Researcher: The target is a Faunimonas pinastri phage tail assembly chaperone (E, or 41 or 14), possibly just one domain: MPENDTAVTAEAVGDGKLRVKLKRPVEGPNGEIAELVFREPTGADIQRHGNPVNLDLINGDPKISYEAKAMTAMLSALANVPPFVIGRITASDWNTCALAISGFFLPDMRS

The starting design is a 63-residue minibinder: MSALDKLKEAKEESKKTSIDTFWETNIKLLELVQEVDDDDEDDAYKIFQSFLIQFVIRKRENQ

Backbone model:
């Protein structure tokens, strides 16, 4: 793999964007989609779609869970794809996408 | 060595790195999660979630 492409990929991620390669590509409105690239969310995204990540610290065993409807809407918005595209990816690919963006919604995201 | 084993090692290594490297580590772990076999997916997700929780705990301790 070219090192320039690797450096560009690392720089793009440095801009807060995250890339997930789909194990099973899906048909989008303009052809096949084999990967989703997620931008950093804004307060407006959260206001519009809700917080998709729940962090439960009340018990002695911290847990992360997802609000599936909010997460689906957030994935659609951050990847700039119609919701039907997110609806077509496999559950495995959906879980990987949810993992990829979870860090944006954890406590260290307070500004 | 398996992708799952690499993921476990990278997560453990992240405990020793600066909190400022969170997103670099997140990207590295995400790539490894995507390489695991289907049979290892549940374990890979648990390891990644453990990394996220580890990060939250470390941030709280430094604040």
């Amino acid at each position: 793999m070219p090192e320039n492409d690797t450096a560009v990929t690392a720089e793009a991620v440095g801009d807060g964007k995250l890339r997930v390669k789909l194990k099973r590509p899906v048909e989008g409105p303009n052809g096949e989609i084999a990967e989703l690239v997620f931008r950093e969310p804004t307060g407006a995204d959260i206001q519009r779609h809700g917080n998709p990540v729940n962090l439960d610290l009340i018990n002695g065993d911290p847990k992360i869970s997802y609000e599936a409807k909010a997460m689906t809407a957030m994935l659609s918005a951050l990847a700039n794809v119609p919701p039907f595209v997110i609806g077509r990816i496999t559950a495995s690919d959906w879980n990987t996408c949810a993992l990829a963006i979870s860090g944006f919604f954890l406590p260290d995201m307070r500004s | 060595m398996s992708a799952l084993d690499k993921l476990k090692e990278a997560k453990e290594e992240s405990k020793k790195t600066s909190i400022d490297t969170f997103w670099e580590t997140n990207i590295k772990l995400l790539e490894l999660v995507q390489e695991v076999d289907d049979d290892d997916e549940d374990d890979a997700y648990k390891i990644f979630q453990s990394f996220l929780i580890q990060f939250v705990i470390r941030k709280r301790e430094n604040q």

What is the site like?

Modeller: Every structure and effect here is computed, not measured. The site centres on the target's helical stretch from S92 to F104, flanked by strands and loops. The binder's second helix lays W23 against target G103 and F104, and L30 against A100. Its third sets F48 on target L99 and V56 against L55 and L106. Binder D38 and E41 form salt bridges with target K23. Each mutant is compared with the reference, the best binder so far.

Researcher: How do L to F at position 30 and F to Y at position 48 alter the interaction?

Modeller: The predicted interaction is greatly diminished. F30 keeps the leucine's contacts with target V20 and A100 and adds T96 and L99, while Y48 stays on L99. Binder F22 and Q34 lose contacts, so extra bulk may disturb the fit.

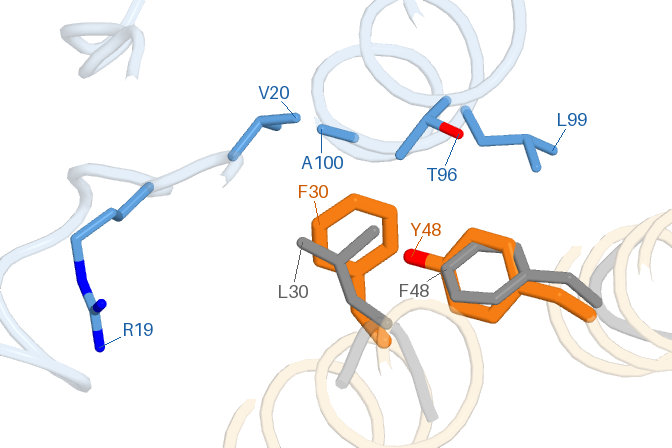
L to F at 30 and F to Y at 48 near target V20, L99 and A100, with old side chains gray, new ones orange and target residues blue. The close-ups each come from a single predicted structure, whose polar contacts are dashed; some don't hold up in repeat predictions, and the text doesn't count them.

Researcher: What are T to D at position 21 and Q to E at position 34 likely to do to binding?

Modeller: Likely almost nothing, so the reference stands. Binder position 21, in a loop, has no steady contact either way. E34 gives up the glutamine's packing against target V20 and T96 but keeps its hydrogen bond to the K21 backbone, which may suffice here.

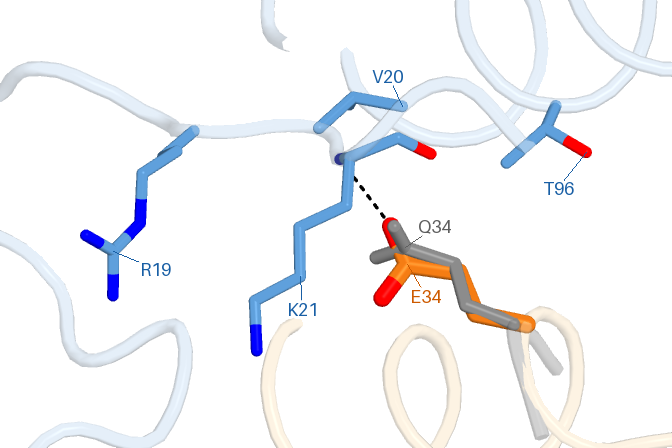
Q to E at 34 near target V20, K21 and T96.

Researcher: Is I to T at position 53 with K to E at position 59 an improvement?

Modeller: No, a large predicted regression. T53 still meets target P62 and I64, but is smaller and more polar. E59 loses the lysine's contact with target D108, plausibly because like charges repel. Either could be responsible.

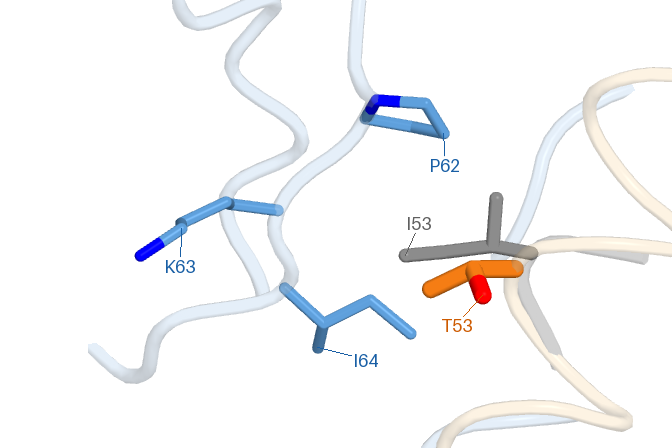
I to T at 53 beside target P62, K63 and I64.

Researcher: Do F to Y at position 48 and L to V at position 52 leave binding unchanged?

Modeller: No, predicted binding falls sharply, and the binder has no reliable placement. Valine may be too short to replace the leucine against target I64 and L106, and tyrosine brings a hydroxyl near nonpolar L99.

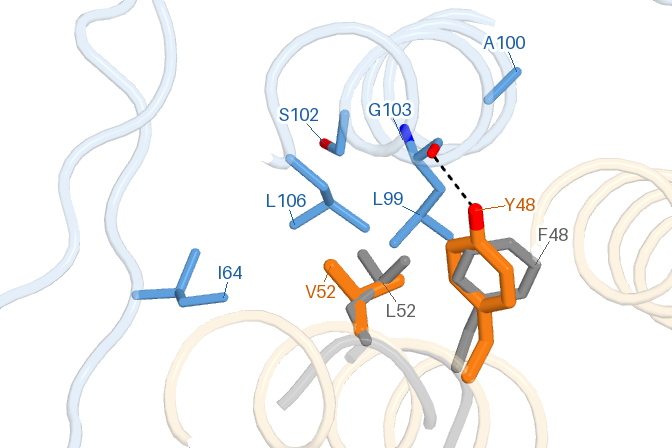
L to V at 52 and F to Y at 48 near target I64, L99 and L106.

Researcher: What effect do Q to F at position 34 and E to Q at position 41 have?

Modeller: The modelled interaction is much diminished, and the pose is uncertain. Phenylalanine cannot make Q34's side-chain hydrogen bond to target K21, and glutamine lacks the charge that pairs E41 with target K23. Both losses may matter.

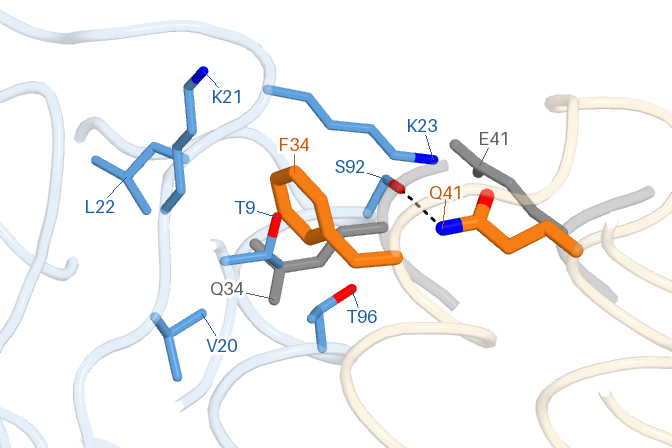
Q to F at 34 and E to Q at 41 near target K21, K23 and S92.

Researcher: What would I to M at position 27 and D to W at position 38 do?

Modeller: Likely weaken binding greatly, with no dependable docking to inspect. In the reference, I27 rests on target L18 and D38 pairs with K23. Methionine is more flexible, and tryptophan replaces that charge with a large ring.

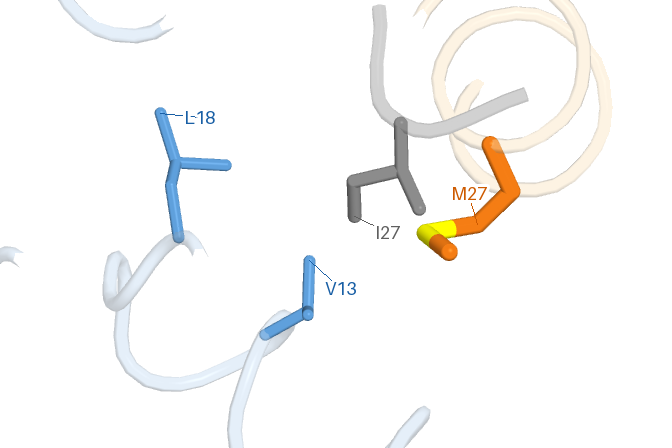
I to M at 27 near target V13 and L18, laid onto the earlier design's pose.

Researcher: Does L to Q at position 52 with R to M at position 60 improve binding?

Modeller: Yes, a predicted improvement, and this becomes the reference. Q52 leaves target I64, keeps L106 and gains a hydrogen bond to S102, which leucine's side chain cannot form. M60 meets target L57 as arginine does. Binder L30 also gains target A10 and L99, while I27 loses L18. The hydrogen bond is a plausible cause, though not isolated.

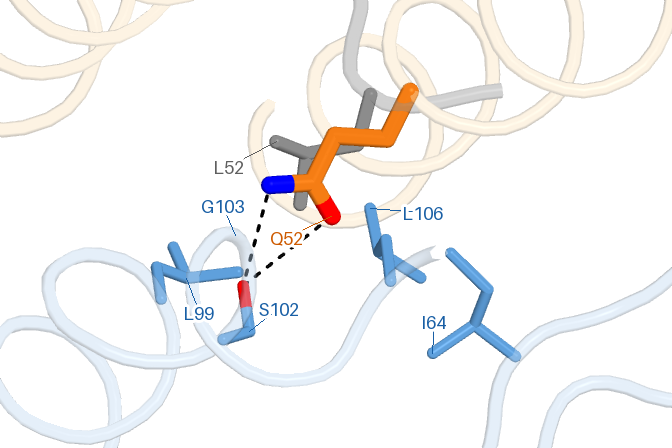
L to Q at 52 near target I64, S102 and L106.

Researcher: Is binding unchanged by Q to E at position 34 and N to Q at position 62?

Modeller: No, it is predicted to drop steeply. In this reference Q34 lies against target V8 and T96, with a backbone hydrogen bond to K23, whereas E34 only grazes K23 and T96. Binder position 62 has no steady contact either way. The earlier tolerance of E34 may depend on its surroundings.

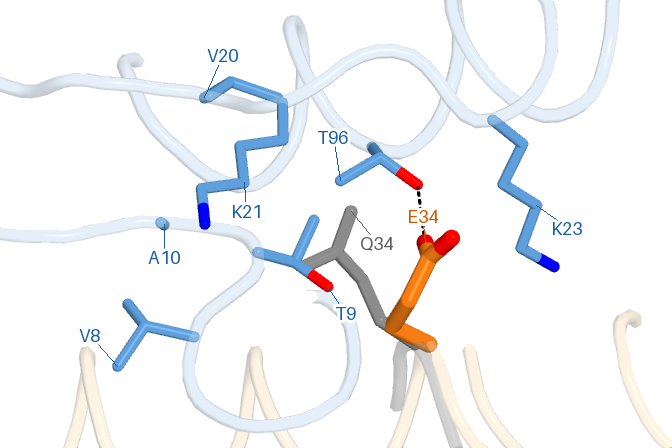
Q to E at 34 near target V8, K23 and T96.

Researcher: How do T to D at position 21 and T to I at position 25 change the interaction?

Modeller: It is diminished in the prediction. Neither position steadily touches the target, before or after. Binder E31 loses target T9 while other contacts appear, so the contacts offer no clear explanation.

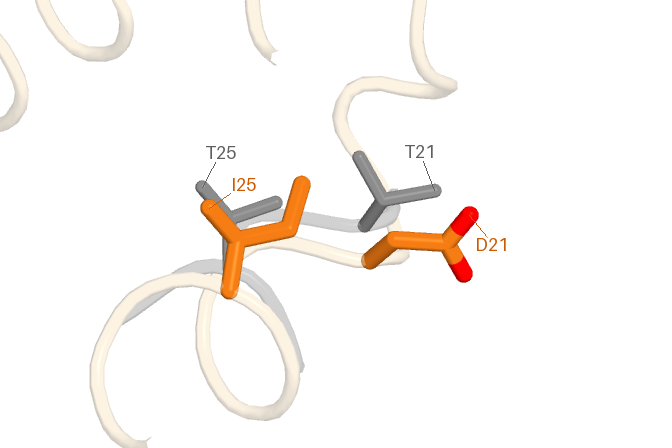
T to D at 21 and T to I at 25, with no target residue close enough to draw.

Researcher: What should we expect from D to F at position 20 and V to K at position 56?

Modeller: Likely much weaker binding, with the binder repositioned. Position 20 stays clear of the target. V56 nestles among target L55, L106, P107 and M109, whereas K56 packs only against L106 and makes a backbone hydrogen bond with M109. A long, charged side chain probably suits this nonpolar patch poorly.

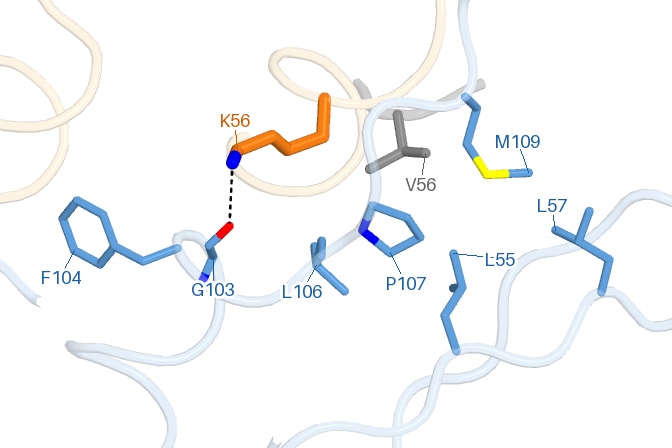
V to K at 56 among target L55, L106, P107 and M109.

Researcher: Is the mutant with E to L at position 41 and Y to H at position 45 an improvement?

Modeller: No, a large predicted regression, without a trustworthy pose. Leucine cannot reproduce E41's salt bridge to target K23 or hydrogen bond to S92. Histidine offers less surface than Y45 for target N95 and L99.

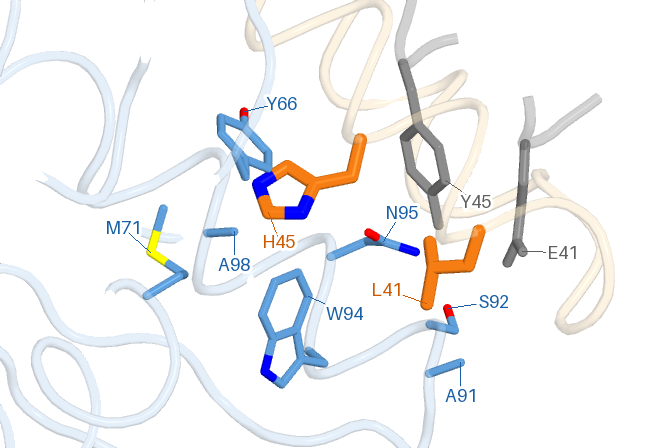
E to L at 41 and Y to H at 45 near target S92 and N95, laid onto the earlier design's pose.

Researcher: Do W to F at position 23 and F to Y at position 48 leave binding as it is?

Modeller: No, computed binding drops greatly and the placement is unresolved. A smaller ring may cover target G103 and F104 less well than tryptophan. Y48, which replaces the ring on target L99, recurs in poor mutants and is suspect, though it never appears alone.

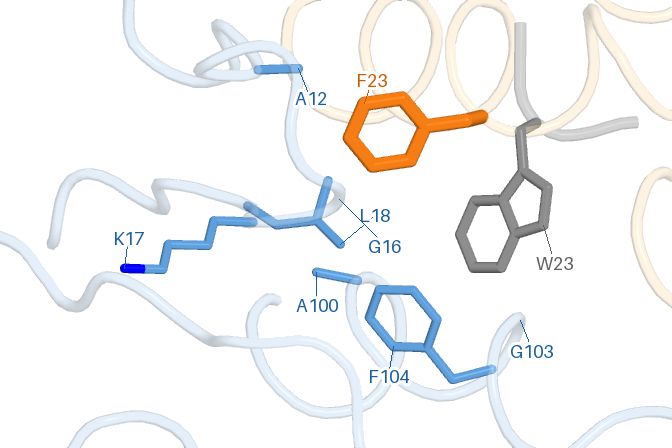
W to F at 23 near target L18, G103 and F104.

Researcher: How do K to Y at position 11 and M to R at position 60 affect the interaction?

Modeller: The predicted interaction is enhanced, making this the reference, with Q52 retained. Position 11, in the binder's first helix, has no steady target contact with either residue. The restored R60 meets target L57 as methionine does, and binder I57 now joins it. These small differences do not reveal which mutation helps.

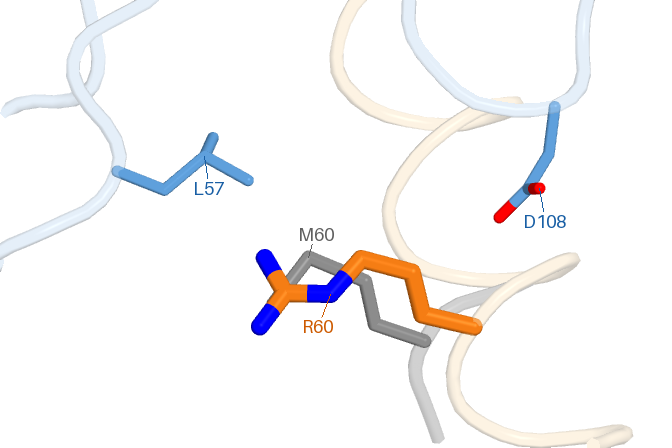
M to R at 60 near target L57 and D108.

Researcher: What are Q to E at position 34 and E to M at position 41 likely to do?

Modeller: Likely diminish binding. Q34 now hydrogen-bonds to target T9 and T96, and E41 to S92. Both replacements merely brush the target, and new hydrogen bonds from binder V36 and Y45 apparently fail to compensate.

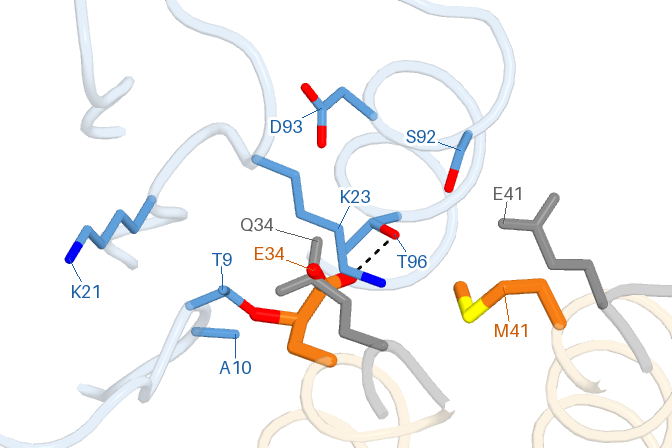
Q to E at 34 and E to M at 41 near target T9, S92 and T96.

Researcher: Does T to D at position 21 with E to M at position 41 represent an improvement?

Modeller: No, a predicted regression. D21 makes no steady contact, and M41 again forfeits the hydrogen bond to target S92. Binder Q49 also loses target I64. With Q34 intact this time, suspicion falls on M41.

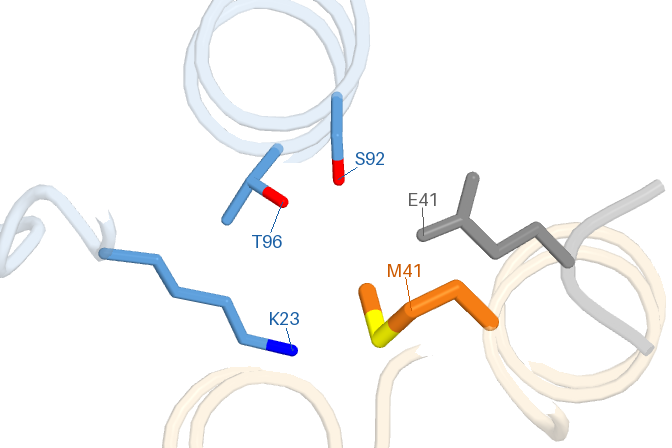
E to M at 41 near target K23, S92 and T96.

Researcher: Does binding stay the same with L to R at position 30 and V to R at position 56?

Modeller: No, it falls heavily in the prediction, and no pose is convincing. L30 sits against target A10, L99 and A100, and V56 against L55, L106 and M109. Burying a large, charged arginine in either nonpolar patch is probably costly.

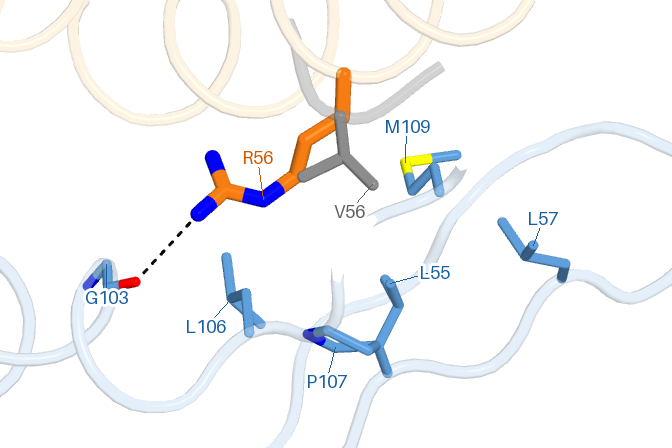
V to R at 56 among target L55, L106 and M109.

Researcher: How do T to D at position 21 and F to M at position 55 alter the interaction?

Modeller: The modelled interaction is essentially unaltered, and the reference stays. D21 remains off the interface, and either residue at binder position 55 only skims target M109. D21 thus seems tolerated, which points to its partners, I25 and M41, in the earlier declines.

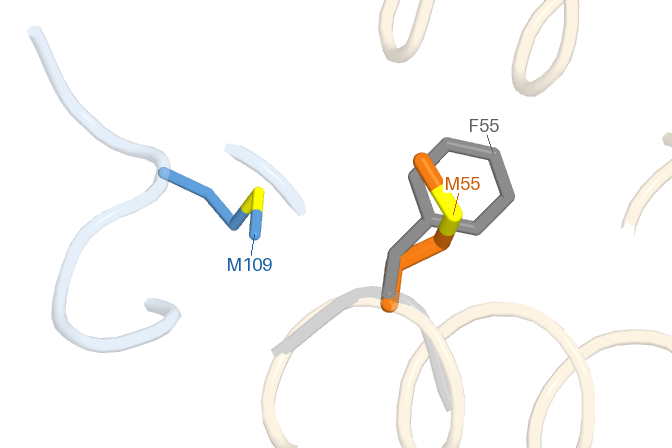
F to M at 55 beside target M109.

Researcher: What are W to L at position 23 and E to M at position 31 likely to do to binding?

Modeller: Likely diminish it greatly, leaving the pose in doubt. W23 covers target G103 and F104 and hydrogen-bonds to the M109 backbone, while leucine lacks both the broad ring and its NH donor. Replacing E31, which contacts target V8, may contribute.

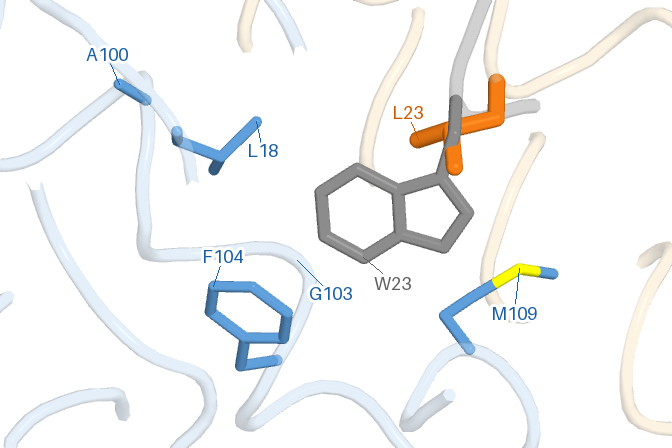
W to L at 23 near target G103, F104 and M109, laid onto the earlier design's pose.

Researcher: Is V to L at position 33 with Q to V at position 49 an improvement?

Modeller: No, a large predicted regression, and the binder settles differently. L33 loses the valine's faint contact with target L99. V49 touches L99 instead of the glutamine's partners, target I64 and Y66, and the lost hydrogen bond to Y66 may help explain the movement.

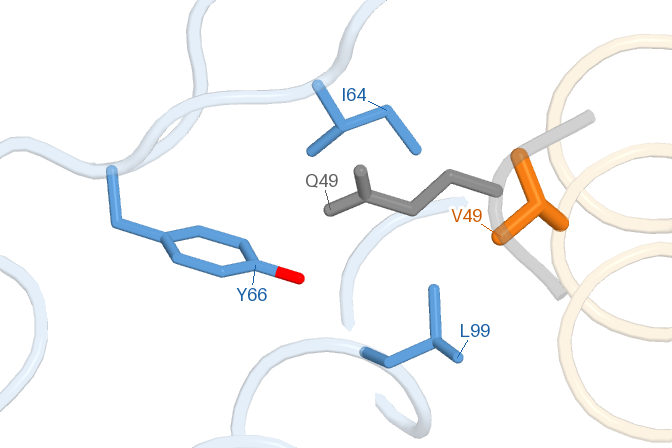
Q to V at 49 near target I64, Y66 and L99.

Researcher: Which design is best overall?

Modeller: The one with K to Y at position 11 and L to Q at position 52, and with R60 restored. It is predicted to bind far better than the start, through a confidently modelled interface. Its sequence is: MSALDKLKEAYEESKKTSIDTFWETNIKLLELVQEVDDDDEDDAYKIFQSFQIQFVIRKRENQ

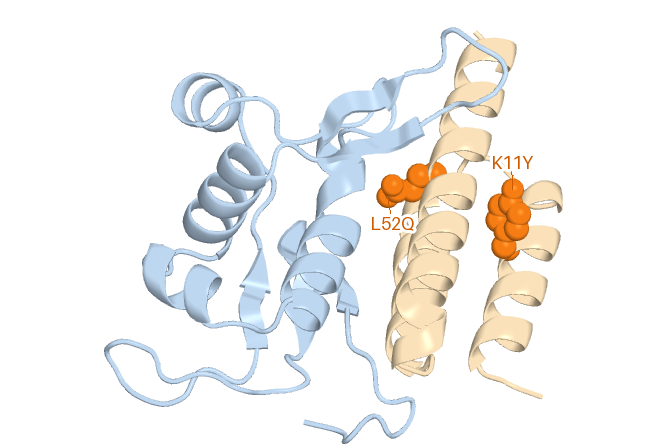
The final complex, with the target pale blue, the binder pale orange and side chains that differ from the start as orange spheres.

Researcher: What does this target want from a binder?

Modeller: These mutations come in pairs, so individual preferences are inferred. The predictions favor a closely fitted nonpolar core: binder W23 over target G103 and F104, L30 against A100, aromatic Y45 and F48 on L99, I53 by P62 and I64, and compact V56 between L55 and L106.

Around it they favor matched polar partners: binder Q34 with target T9 and T96, E41 with S92, Q49 with Y66, Q52 with S102, and K59 near D108. They disfavor long, charged side chains at binder positions 30 and 56, smaller ones at 23, tyrosine at 48, a negative charge at 59, and nonpolar replacements for the hydrogen-bonding residues at 34, 41 and 49.